Side-chain replacements in a minibinder against Cas2

The target is the CRISPR-associated endonuclease Cas2 from Gammaproteobacteria: MTTKPLWLIGYDISCPRRLRRMQRRCAEAGWPLQKSLYLLPLSHEERLTLCDELKALIEPEQDRLLCLPFAVVEGSFHLGPRDPVLLFHDDPRLADYVF

The starting design is a 94-residue minibinder: SNKTKEIVSLLEAIIKFLDRPKSEEEREFIEKLREIAKKVEKGEFTKEDLEEFKKAREEYIQYLKESGLYSKESIAIKASVTAYFLKLLNIYLQ

Here is the predicted structure of the unmutated complex.
Amino acid sequence: MTTKPLWLIGYDISCPRRLRRMQRRCAEAGWPLQKSLYLLPLSHEERLTLCDELKALIEPEQDRLLCLPFAVVEGSFHLGPRDPVLLFHDDPRLADYVF
Amino acid sequence: SNKTKEIVSLLEAIIKFLDRPKSEEEREFIEKLREIAKKVEKGEFTKEDLEEFKKAREEYIQYLKESGLYSKESIAIKASVTAYFLKLLNIYLQ
Repeated sequence: MTTKPLWLIGYDISCPRRLRRMQRRCAEAGWPLQKSLYLLPLSHEERLTLCDELKALIEPEQDRLLCLPFAVVEGSFHLGPRDPVLLFHDDPRLADYVF
Repeated sequence: SNKTKEIVSLLEAIIKFLDRPKSEEEREFIEKLREIAKKVEKGEFTKEDLEEFKKAREEYIQYLKESGLYSKESIAIKASVTAYFLKLLNIYLQ
């Protein structure tokens, strides 16, 4: 199996410049589920390197960063008060990750 | 048990992400998350606990919307990470 694990990256950043840098970097590595919440296909080595890079983009006293393994399972993943993104098993970008 | 330890680690990461409360209501919710993580670690988390948490999460999100403390974006990310917390609890109960 050559499919990379999926990682959920979430951030809460107060400074507009740091927010833009974080968003830009996450967009290079994956795609958004919503603003400030990204799904990144990364090997374990790539995840370690990227997480170190993302930590360098935040101010720890003002910002928050989260990196979790992501499992695509039956059902939908609804994002906050906006209308939900498409059900994950229906999203073509997730076809190889649906169980 | 390796799965339980993995799930607890993820629950604690989410708690750490949220652990900057601006109000007593938020502090109380964060403590509830901690209590849940402890129950999961001890093998004591139940389906009844899950249903109680679903309700508490809905009240928390509604509180955030009404509080004026956070931007729409900050509320959305908090709603999303607590939804993932709920998903992890469902995985644990399976």

The site on Cas2 consists of several strands and their neighbouring loops. Binder helix 1 lies against target Tyr11 and the stretch from Arg64 to Pro69. Binder helix 4 meets the hydrophobic target residues Leu8, Leu37, Leu68 and Phe70, along with the polar Asp12 and Gln34.

The structures and the effect of each replacement are inferred from computation, not measured. Each design makes one replacement in the parent, meaning the best binder sequence so far.

1. Q: In the loop after binder helix 1, Arg20 hydrogen-bonds to the backbone of target Pro60 and Glu61 and rests against the like-charged target Arg64. What does R20H do? A: It is expected to make little difference, and the parent stays. His20 touches Arg64 in a shifted pose, without either hydrogen bond. Relief from charge repulsion may roughly offset the lost bonds.

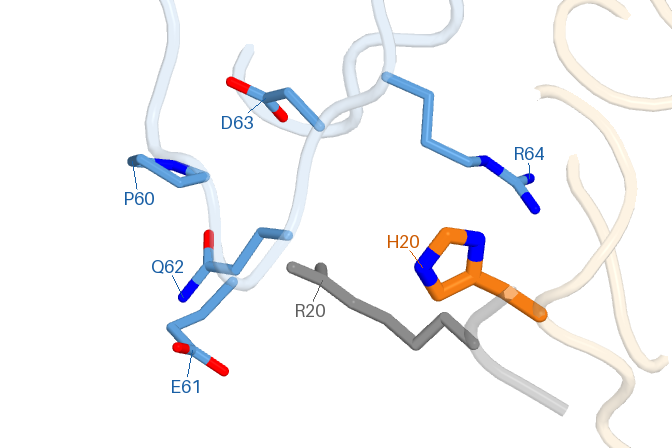
R20H is shown with the old side chain in gray, the new one in orange and target residues Pro60 through Arg64 in blue. Here and below, any dashes link polar atoms that lie close in one sampled model; the discussion ignores those that don't recur across predictions.

2. Q: Leu10, on binder helix 1, sits against target Leu68 and Pro69. How does L10S fare? A: This replacement is expected to help greatly, and the design becomes the parent. Ser10 only grazes the same two residues, so no new contact explains the gain. One possibility is that leucine crowds this spot and a smaller side chain lets the helix settle more comfortably.

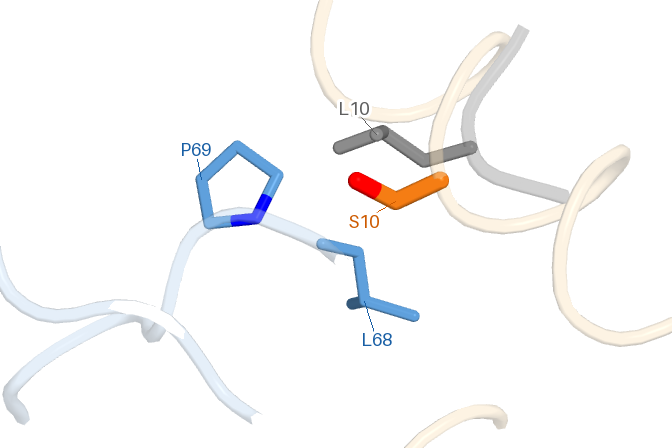
L10S is shown beside target Leu68 and Pro69.

3. Q: Glu73, on binder helix 4, has no consistent contact with the target. What comes of E73H? A: It is expected to hurt, so Glu73 stays. His73 leans on target Lys35 and hydrogen-bonds to target Ser36, which shows that added contacts need not improve a design. They leave the decline unexplained, though removing a negative charge near Lys35 may contribute.

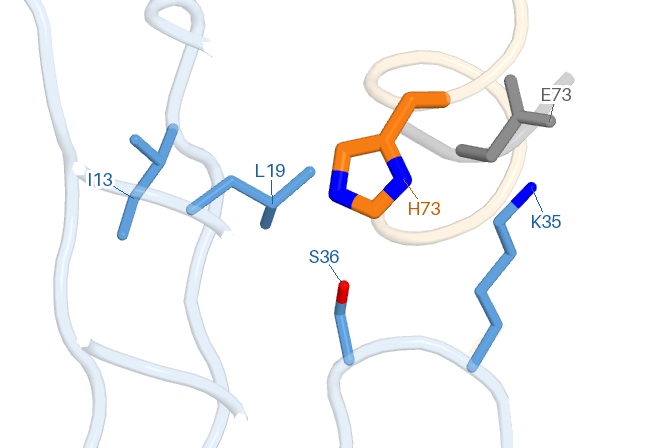
E73H appears with target Ile13, Leu19, Lys35 and Ser36.

4. Q: Lys87, on binder helix 4, hydrogen-bonds to the backbone of target Ala71. What is the effect of K87Y? A: Tyrosine is expected to help, and it joins Ser10 in the parent. Tyr87 also bonds to that backbone, while lying against target Ala71 and Val73. The likely advantage is that tyrosine combines a hydrogen-bonding group with a ring that can cover this nonpolar part of the loop.

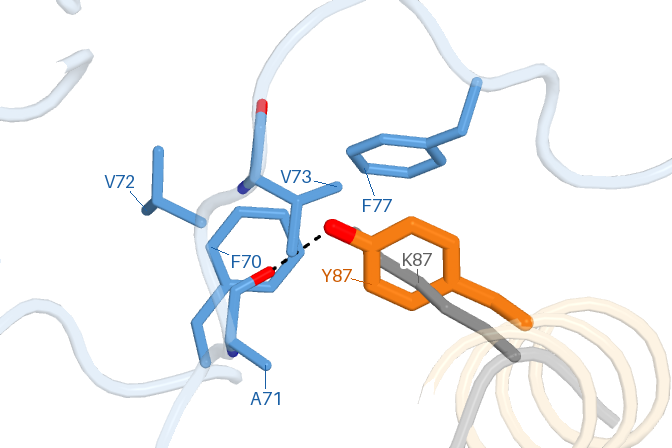
K87Y is drawn with target Phe70, Ala71, Val72 and Val73.

5. Q: Ala76, on binder helix 4, lightly brushes target Gln34. Does A76D change the picture? A: No real change is expected, and the parent keeps alanine. Asp76 reaches target Pro81 but forms no salt bridge or hydrogen bond with the target. The position probably has room for a charge without offering it a useful partner.

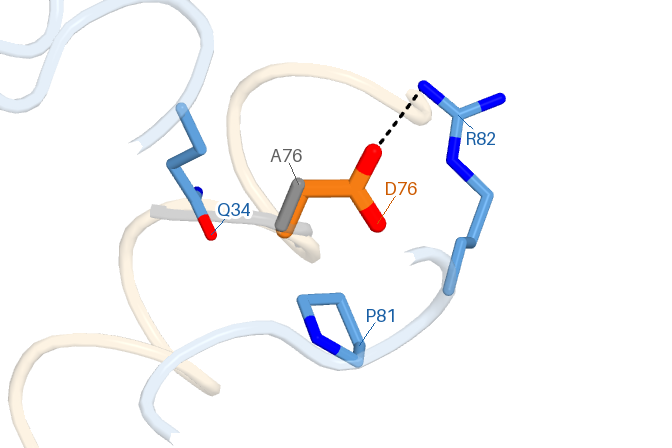
A76D is shown with target Gln34, Pro81 and Arg82.

6. Q: Tyr84, on binder helix 4, nestles among target Leu8, Leu68 and Phe70 and hydrogen-bonds to the backbone of target Pro69 and Ala71. What happens with Y84F? A: Removing the hydroxyl is expected to hurt, so tyrosine remains. Phe84 retains the hydrophobic contacts but cannot make the hydrogen bonds. Since the hydroxyl is the only difference between these residues, its bonds to the target backbone probably account for the loss.

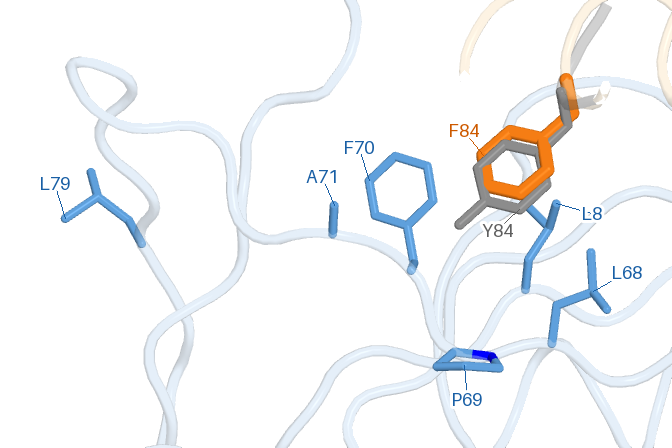
Y84F appears among target Leu8, Leu68, Pro69, Phe70 and Ala71.

7. Q: Ile77, on binder helix 4, touches target Asp12 and Leu37. How does I77F compare with the parent? A: It is expected to hurt badly and is set aside. Phe77 meets target Gly10, Ser36 and Leu37, and binder Phe17 also reaches Gly10. However, target Asp12 loses its hydrogen bond from binder Ser74 and its salt bridge with binder Lys78. The bulky ring seems to push these polar partners apart.

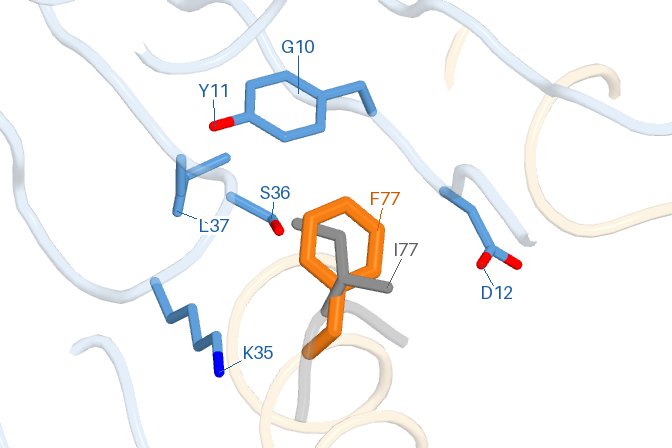
I77F is drawn with target Gly10, Asp12, Ser36 and Leu37.

8. Q: Phe17, on binder helix 1, lies against target Tyr11, Arg64, Leu65 and Leu66, and its backbone hydrogen-bonds to Arg64. What follows from F17M? A: Methionine is expected to hurt a great deal, and Phe17 is kept. The pose moves, and Met17 still touches Tyr11, Arg64 and Leu66 but loses Leu65 and the hydrogen bond. A flexible chain, although hydrophobic, probably fills this surface less well than a flat, rigid ring.

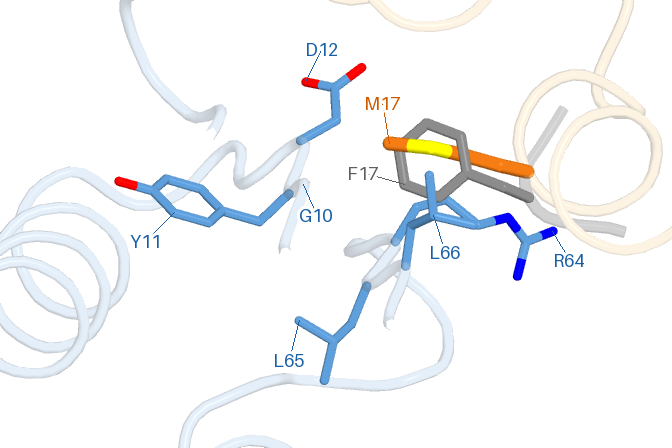
F17M is shown with target Tyr11, Arg64, Leu65 and Leu66.

9. Q: In the parent, Ile14 on binder helix 1 contacts target Leu66. What does I14E bring? A: The replacement is expected to hurt and is not carried forward. Glu14 lies against target Leu66 and Leu68, where a charge is probably costly to shield from water. Other contacts slip too: binder Arg20 leaves target Arg64, and binder Ile77 leaves target Asp12 and Leu37.

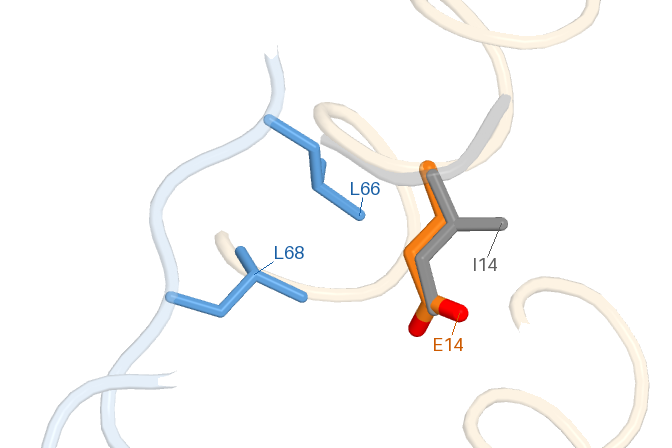
I14E appears beside target Leu66 and Leu68.

10. Q: Ser10, on binder helix 1, makes only glancing contact with target Leu68 and Pro69. How does S10W turn out? A: The parent keeps serine, because tryptophan is expected to hurt. Trp10 does rest on Pro69, but that contact brings no net benefit. With both leucine and tryptophan ranking below serine, the position appears to suit a small or polar side chain better than a bulky hydrophobic one.

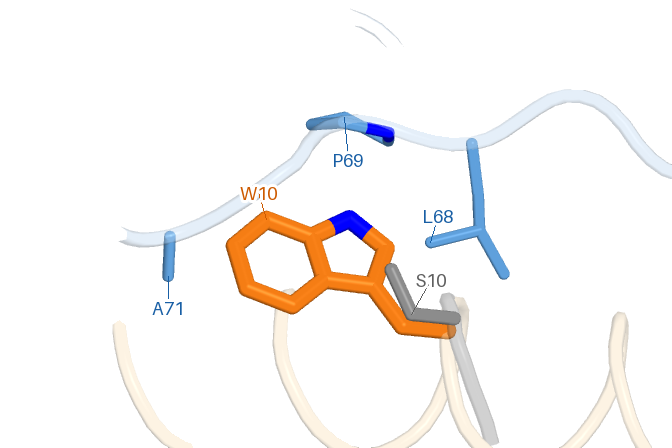
S10W is drawn with target Leu68, Pro69 and Ala71.

11. Q: Ser80, on binder helix 4, hydrogen-bonds to target Gln34. What is the result of S80Y? A: It is expected to hurt, leaving the parent unchanged. Tyr80 trades the hydrogen bond for contact with target Leu33 and Leu37. The binder shifts, and its Ile77 loses touch with target Asp12. The ring is probably too large to fit without displacing the helix.

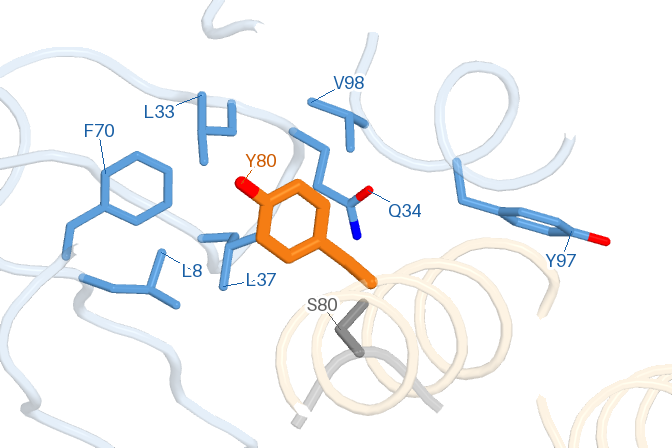
S80Y is shown with target Leu8, Leu33, Gln34 and Leu37.

12. Q: Binder Ile77 sits next to target Leu37 and the acidic target Asp12. What does I77K do there? A: Lysine is expected to hurt and is not adopted. In an altered pose, Lys77 hydrogen-bonds to the backbone of target Tyr11 and touches target Ser36, without pairing with Asp12. Binder Phe17 gains target Gly10, but binder Ser74 and Lys78 lose their bonds to Asp12, and binder Arg20 loses its bond to target Pro60. Like phenylalanine, the long side chain seems to disrupt its neighbours.

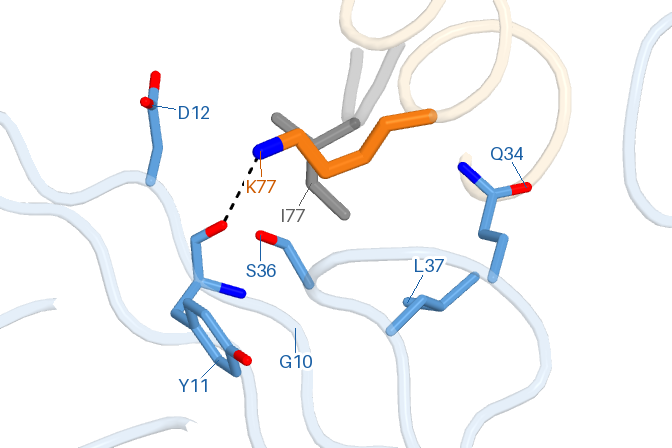
I77K appears with target Tyr11, Asp12, Ser36 and Leu37.

13. Q: With binder Ile77 still against target Asp12 and Leu37, how does I77A fare? A: Alanine is expected to help, and the new parent carries it along with Ser10 and Tyr87. Ala77 keeps only the contact with Asp12. As the pose adjusts, binder Phe17 comes against target Asp12, binder Ala76 against target Lys35, and binder Ser80 against target Gln34. A short side chain probably lets the surrounding residues draw closer, which also fits the results for phenylalanine and lysine.

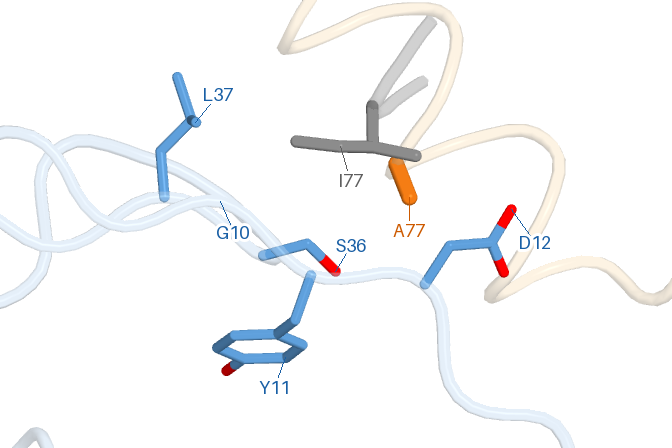
I77A is drawn with target Gly10, Asp12, Ser36 and Leu37.

14. Q: In this parent, Glu73 on binder helix 4 just skims target Leu19 and Ser36. What does E73H do in this setting? A: Its expected effect is about neutral, so Glu73 remains. His73 settles against Leu19, while binder Arg20 no longer rests on target Glu61. The same replacement is unfavorable in design 3, so its effect seems to depend on how helix 4 sits, which I77A has changed.

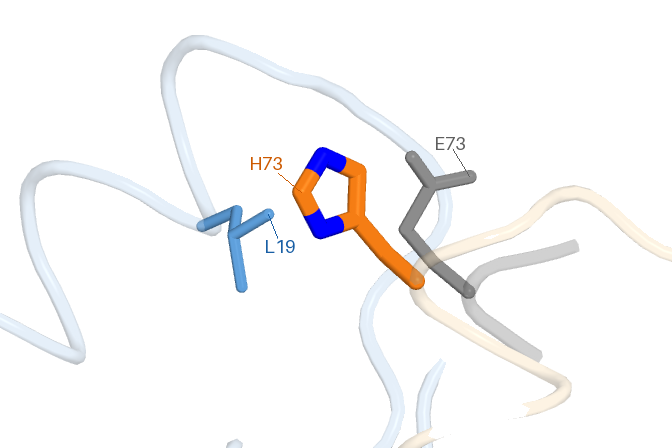
E73H is shown beside target Leu19.

15. Q: Ser74, on binder helix 4, hydrogen-bonds to target Asp12. What comes of S74K? A: This design is dropped, as the lysine is expected to hurt severely. Lys74 forms a salt bridge with Asp12 and both touches and hydrogen-bonds to target Ser14, while binder Arg20 stops resting on target Glu61. These contacts do not explain so large a decline. Perhaps a long side chain fits poorly where binder Lys78 already pairs with Asp12.

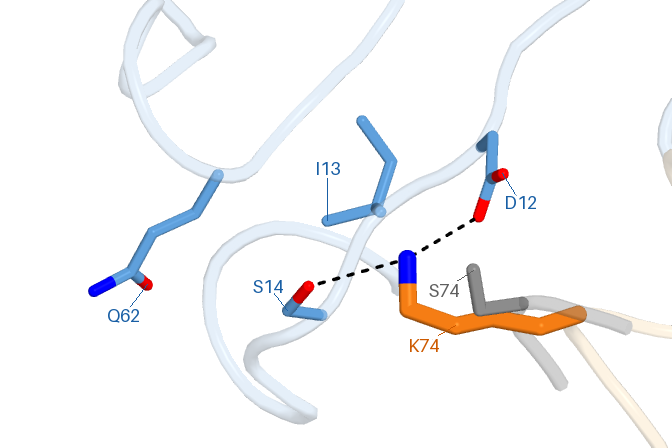
S74K appears with target Asp12, Ile13, Ser14 and Gln62.

16. Q: Binder Ser80 now touches target Gln34 and Leu37 and hydrogen-bonds to Gln34 and the backbone of target Lys35. How does S80Y fare alongside binder Ala77? A: Here it is expected to hurt greatly, and serine stays. Tyr80 reaches target Leu8, Leu33, Leu37, Pro84 and Val85 in a changed pose, without serine's hydrogen bonds. Binder Glu73 and Ala76 gain contacts, but binder Phe17, Arg20 and Ser74 lose contacts with target Leu65, Glu61 and Asp12, respectively. The penalty may be larger than in design 11 because serine contributes more in this parent.

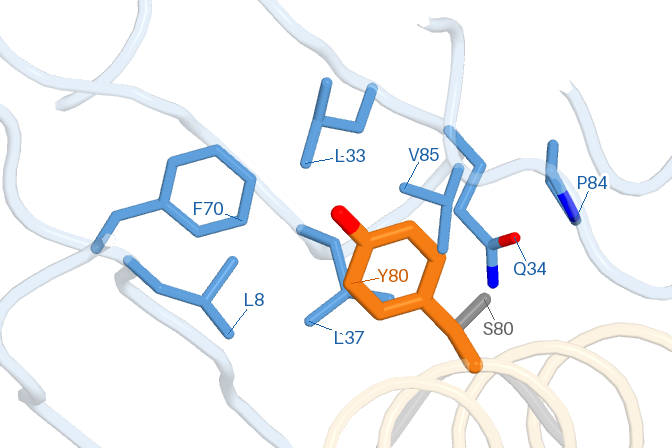
S80Y is shown with target Leu8, Leu33, Gln34, Leu37, Pro84 and Val85, with the parent binder overlaid on the new pose.

17. Q: Binder Phe17 now spans target Gly10 through Asp12 and Arg64 through Leu66, with its backbone still bonded to Arg64. What is the effect of F17R? A: Arginine is expected to hurt badly and is not kept. The prediction gives no reliable placement for this design, so its contacts cannot be described. A flexible, charged side chain is probably a poor substitute for a ring that lies across these strands.

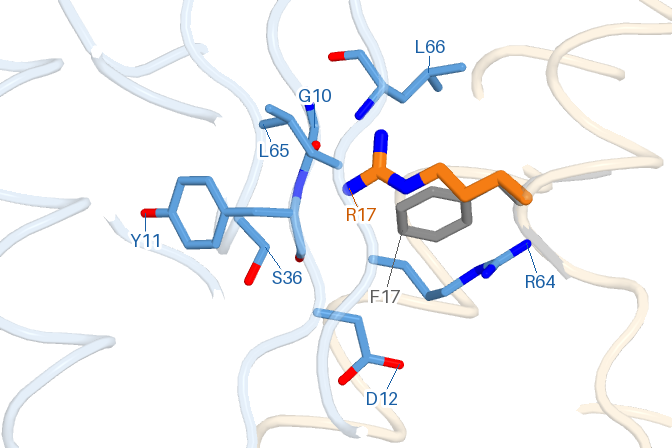
F17R is overlaid on the parent's pose, with target Gly10 through Asp12 and Arg64 through Leu66.

18. Q: Asn90, near the end of binder helix 4, hydrogen-bonds to target Tyr97. What happens with N90M? A: It is expected neither to help nor to hurt appreciably, and the parent stands. Met90 makes no lasting contact with the target. The lost hydrogen bond apparently contributes little, perhaps because water can take its place at the edge of the interface.

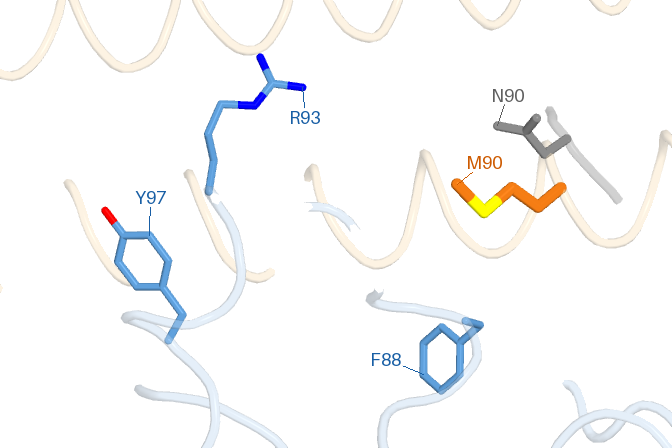
N90M is drawn with target Phe88, Arg93 and Tyr97.

19. Q: The target residues touching binder Phe17 include the basic Arg64 as well as Tyr11, Asp12 and Leu66. What does F17E do? A: Glutamate is expected to hurt a great deal, so phenylalanine stays. The modelled pose is too uncertain to assign contacts. With methionine, arginine and glutamate all far behind phenylalanine, the shared problem is probably the loss of the aromatic ring.

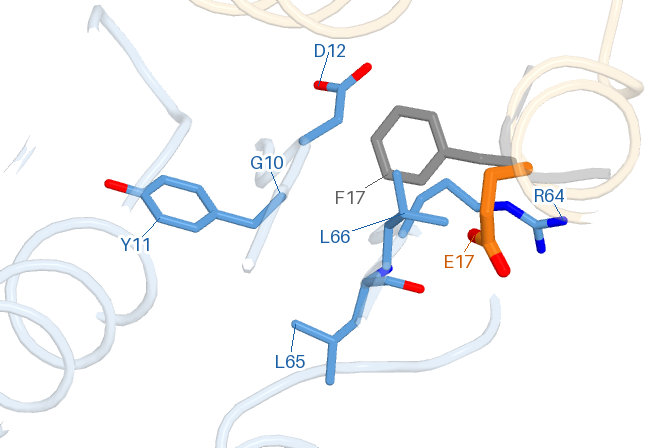
F17E is overlaid on the parent's pose, with target Tyr11, Asp12, Arg64 and Leu66.

The best design overall carries L10S, K87Y and I77A. Its interface is modelled with confidence, and it is predicted to be far better than the start.

Its sequence is: SNKTKEIVSSLEAIIKFLDRPKSEEEREFIEKLREIAKKVEKGEFTKEDLEEFKKAREEYIQYLKESGLYSKESIAAKASVTAYFLYLLNIYLQ

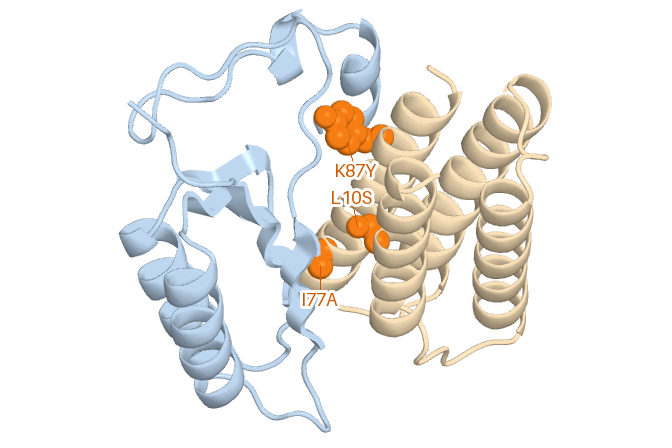
The whole final complex is shown with the target in pale blue, the binder in pale orange and the side chains that differ from the start as orange spheres.

Against this face of Cas2, the predictions favor aromatic anchors with small residues between them. On the binder, Phe17 covers the target strands around Tyr11 and Leu66. Tyr84 and Tyr87 combine hydrophobic contact with hydrogen bonds to the target backbone, at Pro69 and Ala71 for the first and Ala71 for the second. Binder position 14 faces target leucines and does better with isoleucine than with glutamate.

Small side chains are favored at binder positions 10, 74, 77 and 80, with alanine at 77 and serine at the others. In that arrangement, binder Ser74 and Lys78 hold target Asp12, and binder Ser80 bonds to target Gln34 and the backbone of Lys35. Binder positions 20, 76 and 90 each tolerate the one replacement tried, while histidine at 73 is at best neutral.

The predictions argue against removing the ring at binder position 17 or the hydroxyl at 84, and against placing long or bulky side chains at the small positions, even when they make new contacts of their own.